Reshaping a minibinder against a NUDIX hydrolase

The starting design is a helical minibinder of 92 residues that lays its third helix across a NUDIX hydrolase from Burkholderiales, touching strands, a helix and nearby loops. The structures here are computed, and every verdict on binding is a prediction from a modeled interface, with nothing measured.

Target sequence: MAIETPQGLLKLISYVGVRRAGRLLIVRYDTPPNPDKPGWWIPAPEAAYGEDPLEVAARELSRLGYDDVMPRVVDVESFPVGERNWHVVVHCLAEVHADPQPGAGIAQWRWCSEAELPEAAEFAHKRWEQALARRLIRFGAA

Starting binder sequence: SDDEEDKKRLKRAQKLFDEAQRKYRKIKKKYKKGEYDGKTIDELEEILDLIEEAYDILEKVTQPKFDRKKRKLLFGLEVLEFNVEQLIDELQ

Predicted complex (target, then binder):
Amino acid sequence: MAIETPQGLLKLISYVGVRRAGRLLIVRYDTPPNPDKPGWWIPAPEAAYGEDPLEVAARELSRLGYDDVMPRVVDVESFPVGERNWHVVVHCLAEVHADPQPGAGIAQWRWCSEAELPEAAEFAHKRWEQALARRLIRFGAA
Amino acid sequence: SDDEEDKKRLKRAQKLFDEAQRKYRKIKKKYKKGEYDGKTIDELEEILDLIEEAYDILEKVTQPKFDRKKRKLLFGLEVLEFNVEQLIDELQ
């Protein structure tokens, strides 16, 4: 039996976890990508028409100064947003061994262990983003 | 058990989210038709109370096996909360 789904705008988003020695990179932008979402971000570039979400993640890593680092997919989540919008989020993770060298637009960055994560209210996407940060820090740990 | 407690918490939080979402959708539909009055902000604030209660319950969910379901509810609640607050702002 076919199930009808809402017809609406799809956003495909790569959340790019950058991890170093058990700590996750979070950033603040000079101008937030969404003006309604100030605060700490896990980098979350959107895929343009036809783009591969892993290539989107790799490009974001390059913008942070990490050339030739291969991201891996650790999860995919799907969310309705309002009545007709649909977000598909690909969680990517890359292990790195140096501080970022970010281009223009990043005002601050820092490495956070789980205990060092800011309060949920300080994340651009609040409790959900804080929970994702914990997931990315924990991924693959024994 | 901790698993049974977290299952109950998730079910309760899901019920709160579903109720909040149904109430918001009803109000939004009326708002698009111009059908709102001085009680509409109060109704939207009641939805924020449901959302806050759901957040409080979800904060207590700790078992890793429920992380994905917890994140899905948190995402839905954050989106709904933003939408409710935006509508309150539009009505003021």

The binder's Arg68 and Arg71 meet the acidic target strand residues Asp75 and Glu77. Its Leu74, Phe75 and Val79 cover a largely nonpolar patch that includes the target's Phe79, Val81 and Trp128. From the other helices, the binder's Tyr55 and Lys32 reach the target's Arg127 and Glu83, respectively. Each mutant is made from the best design so far and compared with it.

The first mutant changes tyrosine 55 to phenylalanine, on the second helix, where the tyrosine rests against the target's Arg127. It ranks about the same and is not kept. The phenylalanine makes the same contact, so the hydroxyl seems dispensable. The binder's Glu78 also trades its salt bridge with that arginine for other contacts, at no evident net cost.

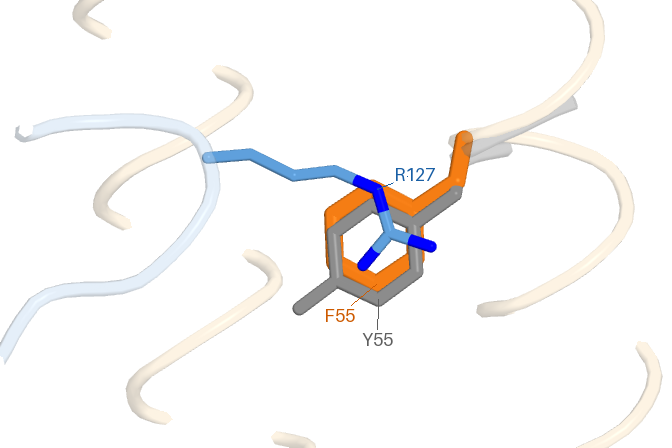
Tyrosine 55 to phenylalanine beside the target's Arg127, with the old side chain in gray, the new one in orange and the target in blue. Throughout, dashed lines are the polar contacts of just the one model drawn; the text goes by what most predictions agree on, which may be fewer bonds.

On the first helix, lysine 32 to tyrosine replaces the partner in a salt bridge with the target's Glu83. This mutant ranks worse. The tyrosine finds no lasting contact, and the binder's Glu78 again loses its bridge to the target's Arg127. Since that second loss was tolerated before, the missing positive charge beside Glu83 is the likelier cause.

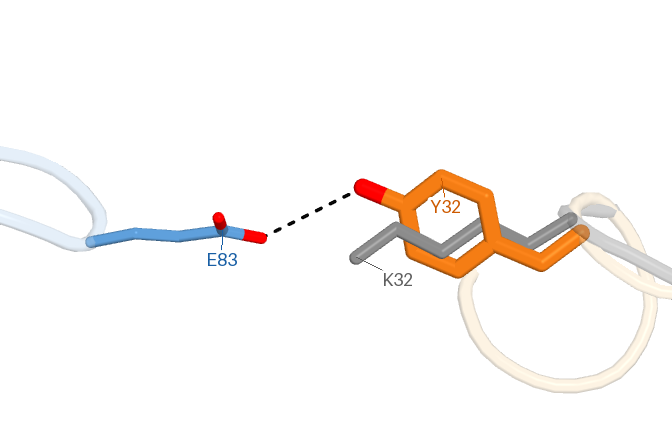
Lysine 32 to tyrosine near the target's Glu83, with the old binder laid onto the new pose.

The next mutant combines glutamate 52 to serine, arginine 71 to lysine and glutamate 78 to alanine. Glu52 only grazes the target's Arg127, whereas Glu78 bonds to it and lies against the target's Lys126. Arg71 bridges the target's Asp75 and Glu77 and leans on its Ala131 and Arg135. The result ranks far worse, and the model cannot place the binder with confidence. Disturbing two well-connected positions may be too much, but the blame cannot be divided.

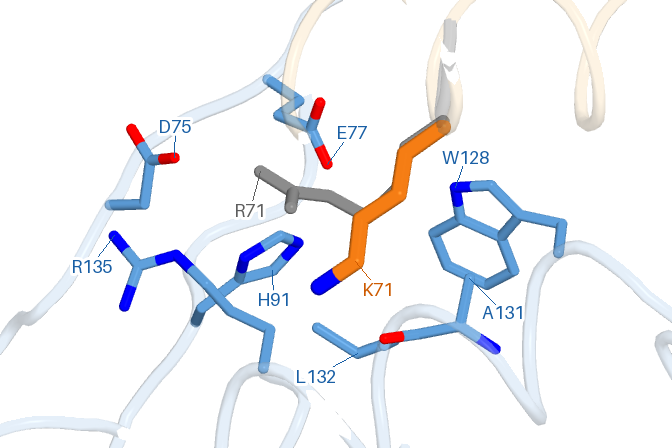
Arginine 71 to lysine, laid onto the earlier pose, among the target's Asp75, Glu77, Ala131 and Arg135.

Arginine 71 to lysine is then paired with lysine 72 to glutamine and phenylalanine 75 to arginine, all on the third helix. Alongside the salt bridges of Arg71, Lys72 touches the target's Phe79 and the backbone of its Ser78, while Phe75 covers the target's Phe79, Val81 and Trp128. This combination ranks worse. The binder settles into a different pose, in which Lys71 and Gln72 hold nothing steadily and the new Arg75 pairs with the target's Asp75, close to the like charge of its Arg135. Together, the substitutions seem to remove the contacts that kept the helix in register.

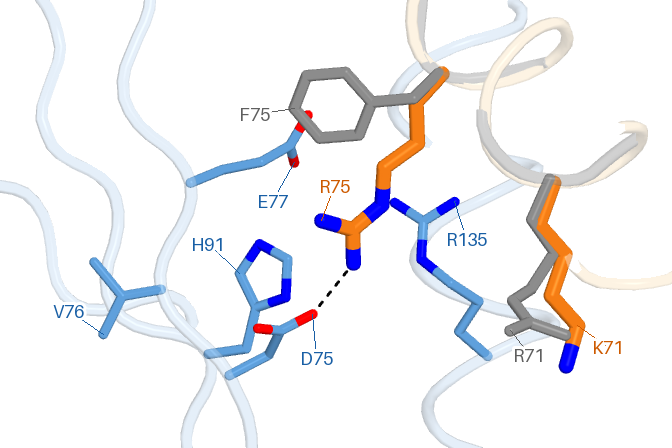
Phenylalanine 75 to arginine and arginine 71 to lysine near the target's Asp75, Glu77 and Arg135, with the old binder laid onto the new pose.

Glutamate 78 to tyrosine alters the third-helix residue that lies on the target's Lys126 and binds both the side chain and backbone of its Arg127. The mutant ranks better and becomes the best design so far. Tyr78 forms hydrogen bonds with the target's Lys37 and the backbone of its Ala124, and packs against its His125 and Lys126. A broad ring with a polar tip apparently suits these loops better than a carboxylate, even though they carry positive charge.

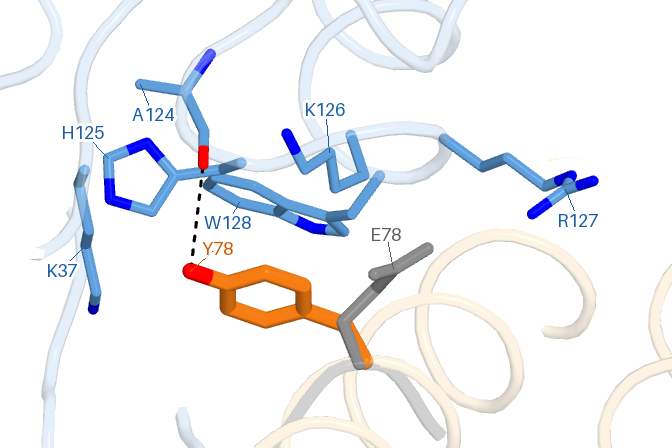
Glutamate 78 to tyrosine, shown with the target's Lys37, Ala124, His125, Lys126 and Arg127.

With Tyr78 in place, a mutant introduces lysine 32 to aspartate, tyrosine 55 to lysine and arginine 71 to lysine. The old residues contact, respectively, the target's Glu83, its Arg127, and the region around its Asp75 and Glu77. It ranks far worse, with no dependable placement of the binder. Repulsion is a plausible reason, since an acid would now face Glu83 and a base would face Arg127, although no substitution is isolated.

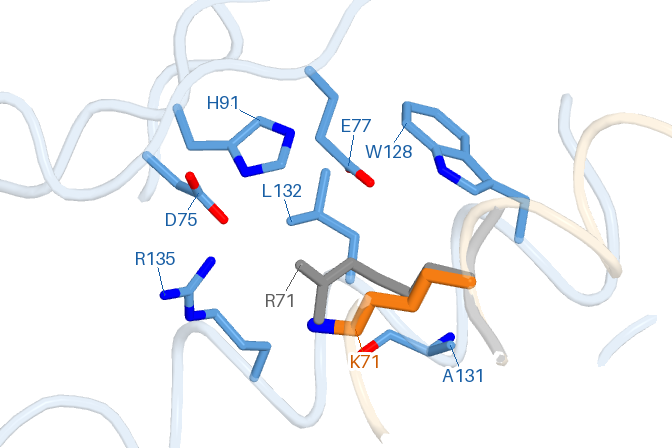
Arginine 71 to lysine, laid onto the earlier pose, with the target's Asp75, Glu77, Trp128 and Arg135.

Another mutant joins arginine 71 to methionine with phenylalanine 75 to arginine. Arg71 pairs with the target's strand acids but sits near its Arg135, and Phe75 lies on the nonpolar patch. The pair ranks better, and both substitutions are carried forward. Met71 nestles against the target's His91, Ala131, Leu132 and Arg135. Arg75 takes over the bridge to the target's Glu77 while still lying on its Phe79 and Trp128. The binder's Asp67 gains a bridge to the target's Arg138, though Arg68 and Lys72 lose their hydrogen bonds to the target backbone.

The likely benefit is a better division of labor, with a nonpolar chain in a partly nonpolar recess and the positive charge one helical turn away. Arg75 also appeared in a mutant that ranked worse, so its value probably depends on its neighbors.

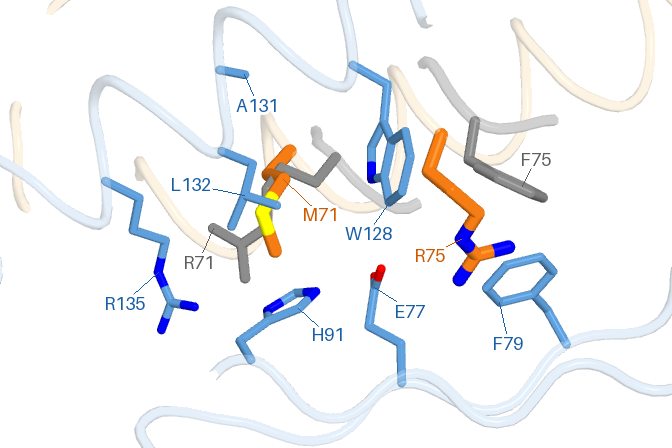
Arginine 71 to methionine and phenylalanine 75 to arginine, with the target's Glu77, Phe79, His91, Trp128, Ala131 and Leu132.

Toward opposite ends of the third helix lie aspartate 67 to glutamate and asparagine 83 to serine. Asp67 rests on the target's Arg135 and Arg138 and bridges the latter, while Asn83 just brushes the target's Gly82. Together they rank worse. Glu67 keeps the bridge but no longer packs on Arg138, and Ser83 has no stable partner. The longer acid may fit less snugly, but the serine could equally be responsible.

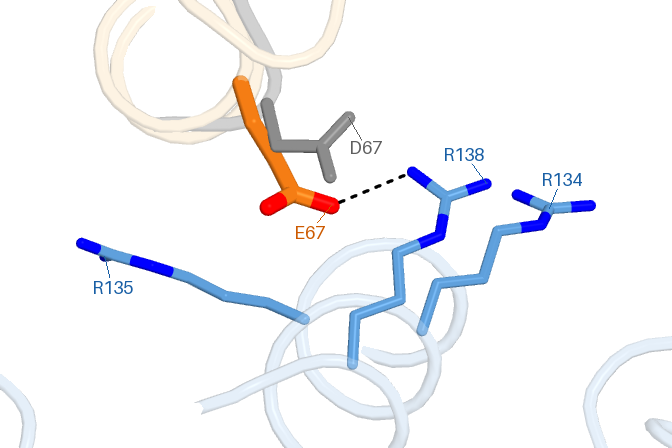
Aspartate 67 to glutamate beside the target's Arg134, Arg135 and Arg138.

Tyrosine 55 to glutamine removes the ring that lies against the target's Arg127. The ranking is essentially unchanged, and the tyrosine stays. Gln55 keeps the packing and adds a hydrogen bond to the arginine, while the binder's Lys70 comes near the like-charged Arg134 of the target. An aromatic ring is evidently not required here.

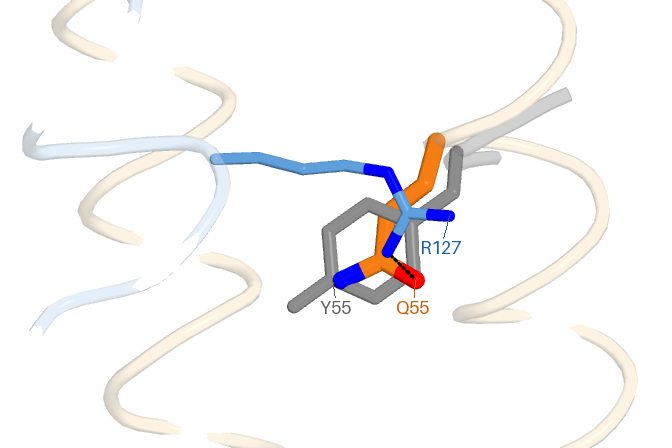
Tyrosine 55 to glutamine next to the target's Arg127.

Arginine 68 to asparagine changes a third-helix residue that bridges the target's Asp75 and lies along its Arg135. This single substitution ranks far worse. The short, neutral asparagine hardly reaches either partner, and the binder's Leu74 loses contact with the target's Trp128. The arginine's reach and charge appear to anchor this end of the helix, outweighing any repulsion from Arg135.

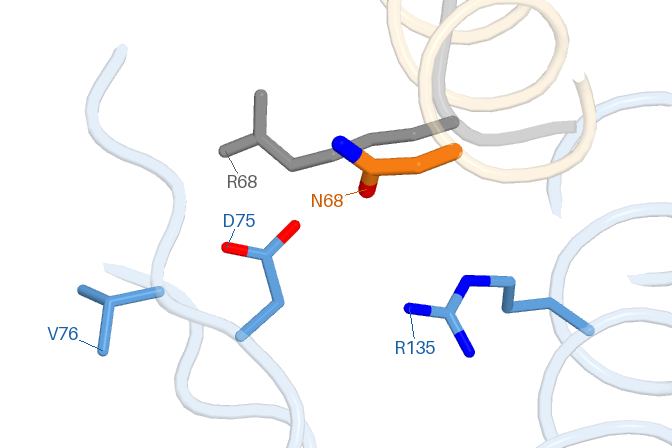
Arginine 68 to asparagine, with the target's Asp75, Val76 and Arg135.

Tyrosine 55 to alanine comes with methionine 71 to phenylalanine, the former residue touching the target's Arg127 and the latter filling the recess by its Ala131 and Leu132. The mutant ranks far worse. Ala55 still touches the arginine, and Phe71 keeps the methionine's partners while adding the target's Glu77 and Trp128. However, the binder's Leu74 leaves Trp128, and its Tyr78 leaves the target's Lys126. The rigid ring may prop the helix away from the surface, though the smaller alanine could also contribute.

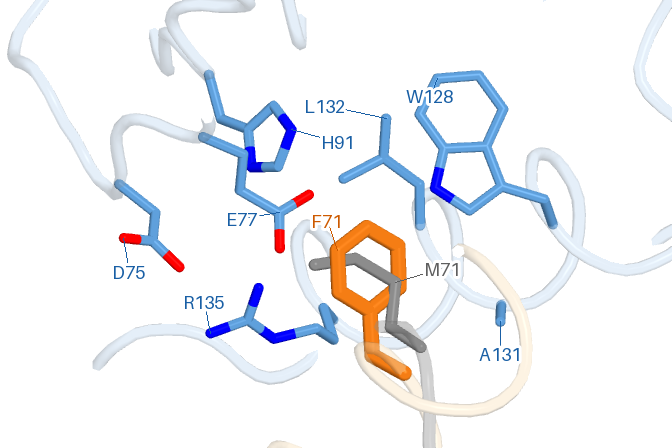
Methionine 71 to phenylalanine among the target's Glu77, His91, Trp128, Ala131, Leu132 and Arg135.

The following mutant carries tyrosine 55 to tryptophan, aspartate 67 to histidine and methionine 71 to glutamine. These replace the contact with the target's Arg127, the bridge to its Arg138 and the packing in the recess. It ranks far worse, and no reliable complex emerges. Losing an acid beside the target's arginines while making position 71 polar could explain this, as could the tryptophan's bulk.

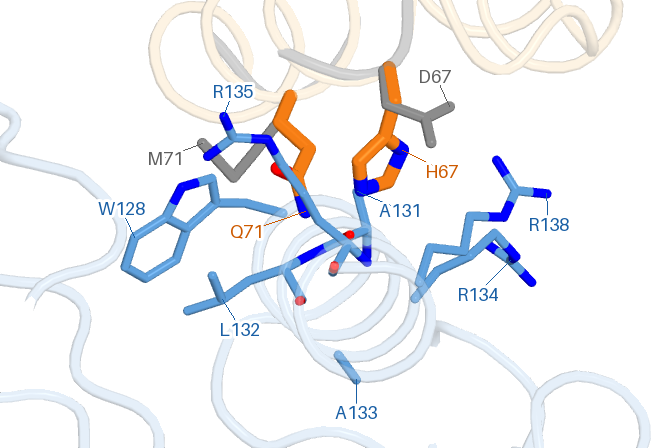
Methionine 71 to glutamine and aspartate 67 to histidine, laid onto the earlier pose, near the target's Ala131, Leu132, Arg135 and Arg138.

Lysine 8 to glutamate, tyrosine 55 to glutamine and leucine 74 to methionine span all three helices. Lys8 has no regular target contact, Tyr55 lies on the target's Arg127, and Leu74 touches both that arginine and the target's Trp128. This mutant ranks better and is the new best design so far. Met74 extends the leucine's packing to the target's Ala131, and Gln55 hydrogen bonds to Arg127, which now also forms salt bridges with the binder's Asp56 and Glu59. Glu8 stays clear of the target. Because Gln55 alone made little difference, the gain probably involves the methionine, the altered overall charge or cooperation among the substitutions.

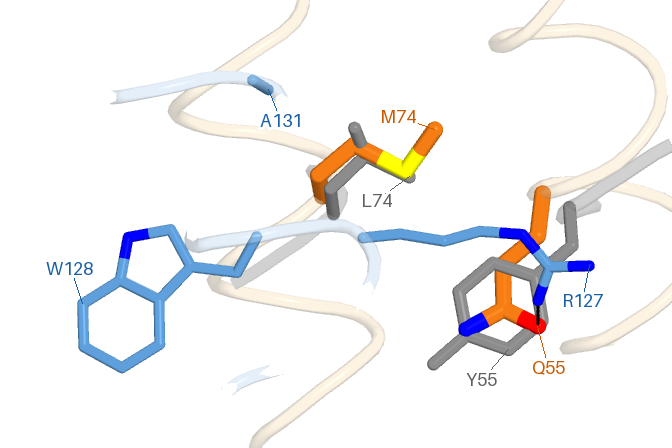
Leucine 74 to methionine and tyrosine 55 to glutamine, with the target's Arg127, Trp128 and Ala131.

Alanine 20 to glutamine affects a first-helix position with no steady hold on the target. It ranks level with the best design so far and is set aside. The glutamine finds no partner either, which presumably explains the lack of effect.

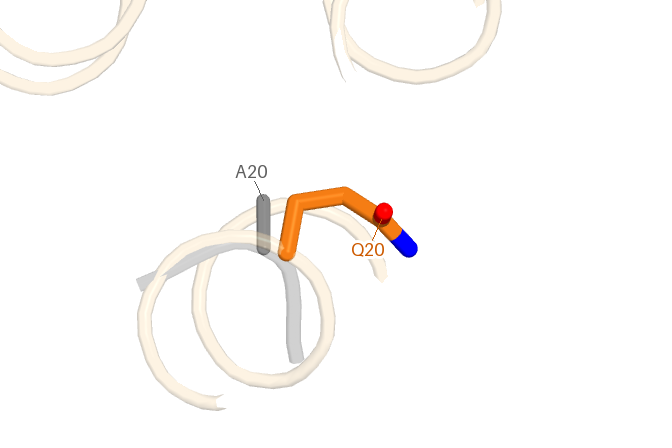
Alanine 20 to glutamine, with no target residue near enough to be drawn.

Farther along the third helix, phenylalanine 82 to glutamine replaces a ring that now rests on the target's Val81. The two designs rank about equally, so the phenylalanine remains. Gln82 hydrogen bonds to the target's Lys37, but both this position and the binder's Val79 lose contact with Val81. The polar gain may roughly offset the lost packing.

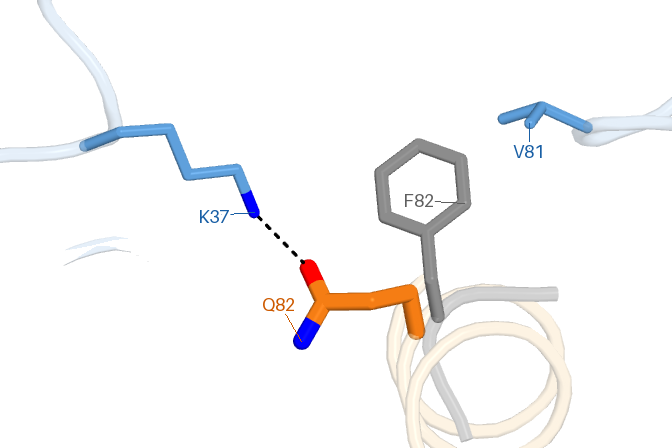
Phenylalanine 82 to glutamine, with the target's Lys37 and Val81.

A further mutant makes glutamine 63 to aspartate, arginine 68 to tyrosine and methionine 71 to aspartate. Gln63, in a loop, lightly touches the target's Arg138, Arg68 bridges the target's Asp75, and Met71 occupies the recess. The mutant ranks far worse and yields no trustworthy pose. Replacing Arg68 was already costly on its own, and an aspartate at 71 would probably put an acid against nonpolar surface near the target's own acids.

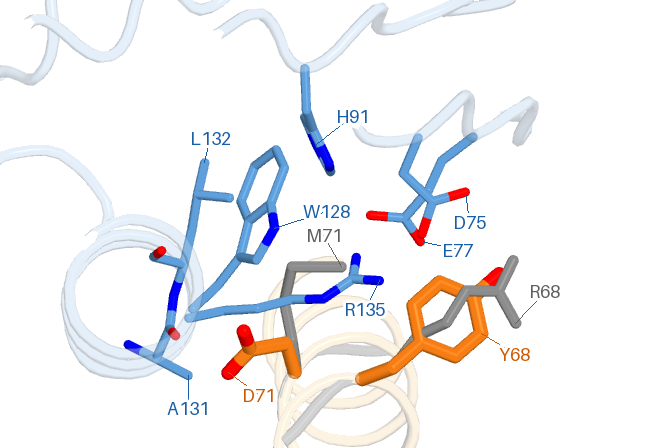
Methionine 71 to aspartate and arginine 68 to tyrosine, laid onto the earlier pose, with the target's Asp75, Glu77, His91, Leu132 and Arg135.

The best design overall carries Glu8, Gln55, Met71, Met74, Arg75 and Tyr78. It ranks far better than the start, and its interface is predicted with confidence.

Final binder sequence: SDDEEDKERLKRAQKLFDEAQRKYRKIKKKYKKGEYDGKTIDELEEILDLIEEAQDILEKVTQPKFDRKKMKLMRGLYVLEFNVEQLIDELQ

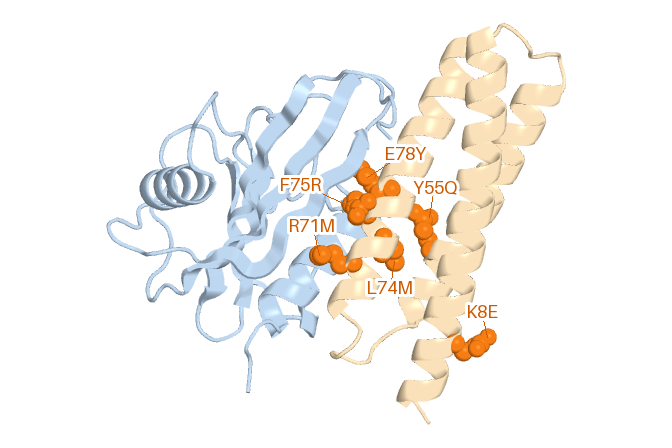
The final complex, with the target in pale blue, the binder in pale orange and the side chains that differ from the start as orange spheres.

For this target, the predictions favor a helix with flexible nonpolar side chains at its center: methionines at binder positions 71 and 74, lying over the target's Trp128, Ala131 and Leu132. Arginines at 68 and 75 meet the target's Asp75 and Glu77, and a tyrosine at 78 fits the loops around its Lys37 and His125. The clearest evidence concerns Arg68 and Tyr78, along with Lys32 opposite the target's Glu83, because each of these positions was changed alone.

Around that core, the favored design sets acids against the target's arginines, with Asp56 and Glu59 at Arg127 and Asp67 at Arg138. Binder position 55 accepts tyrosine, phenylalanine or glutamine, and position 82 either phenylalanine or glutamine. The predictions argue against giving up the positive charge at 32 or 68. Less directly, since the evidence comes from combined substitutions, they also disfavor lysine, glutamine, aspartate or a rigid ring at 71.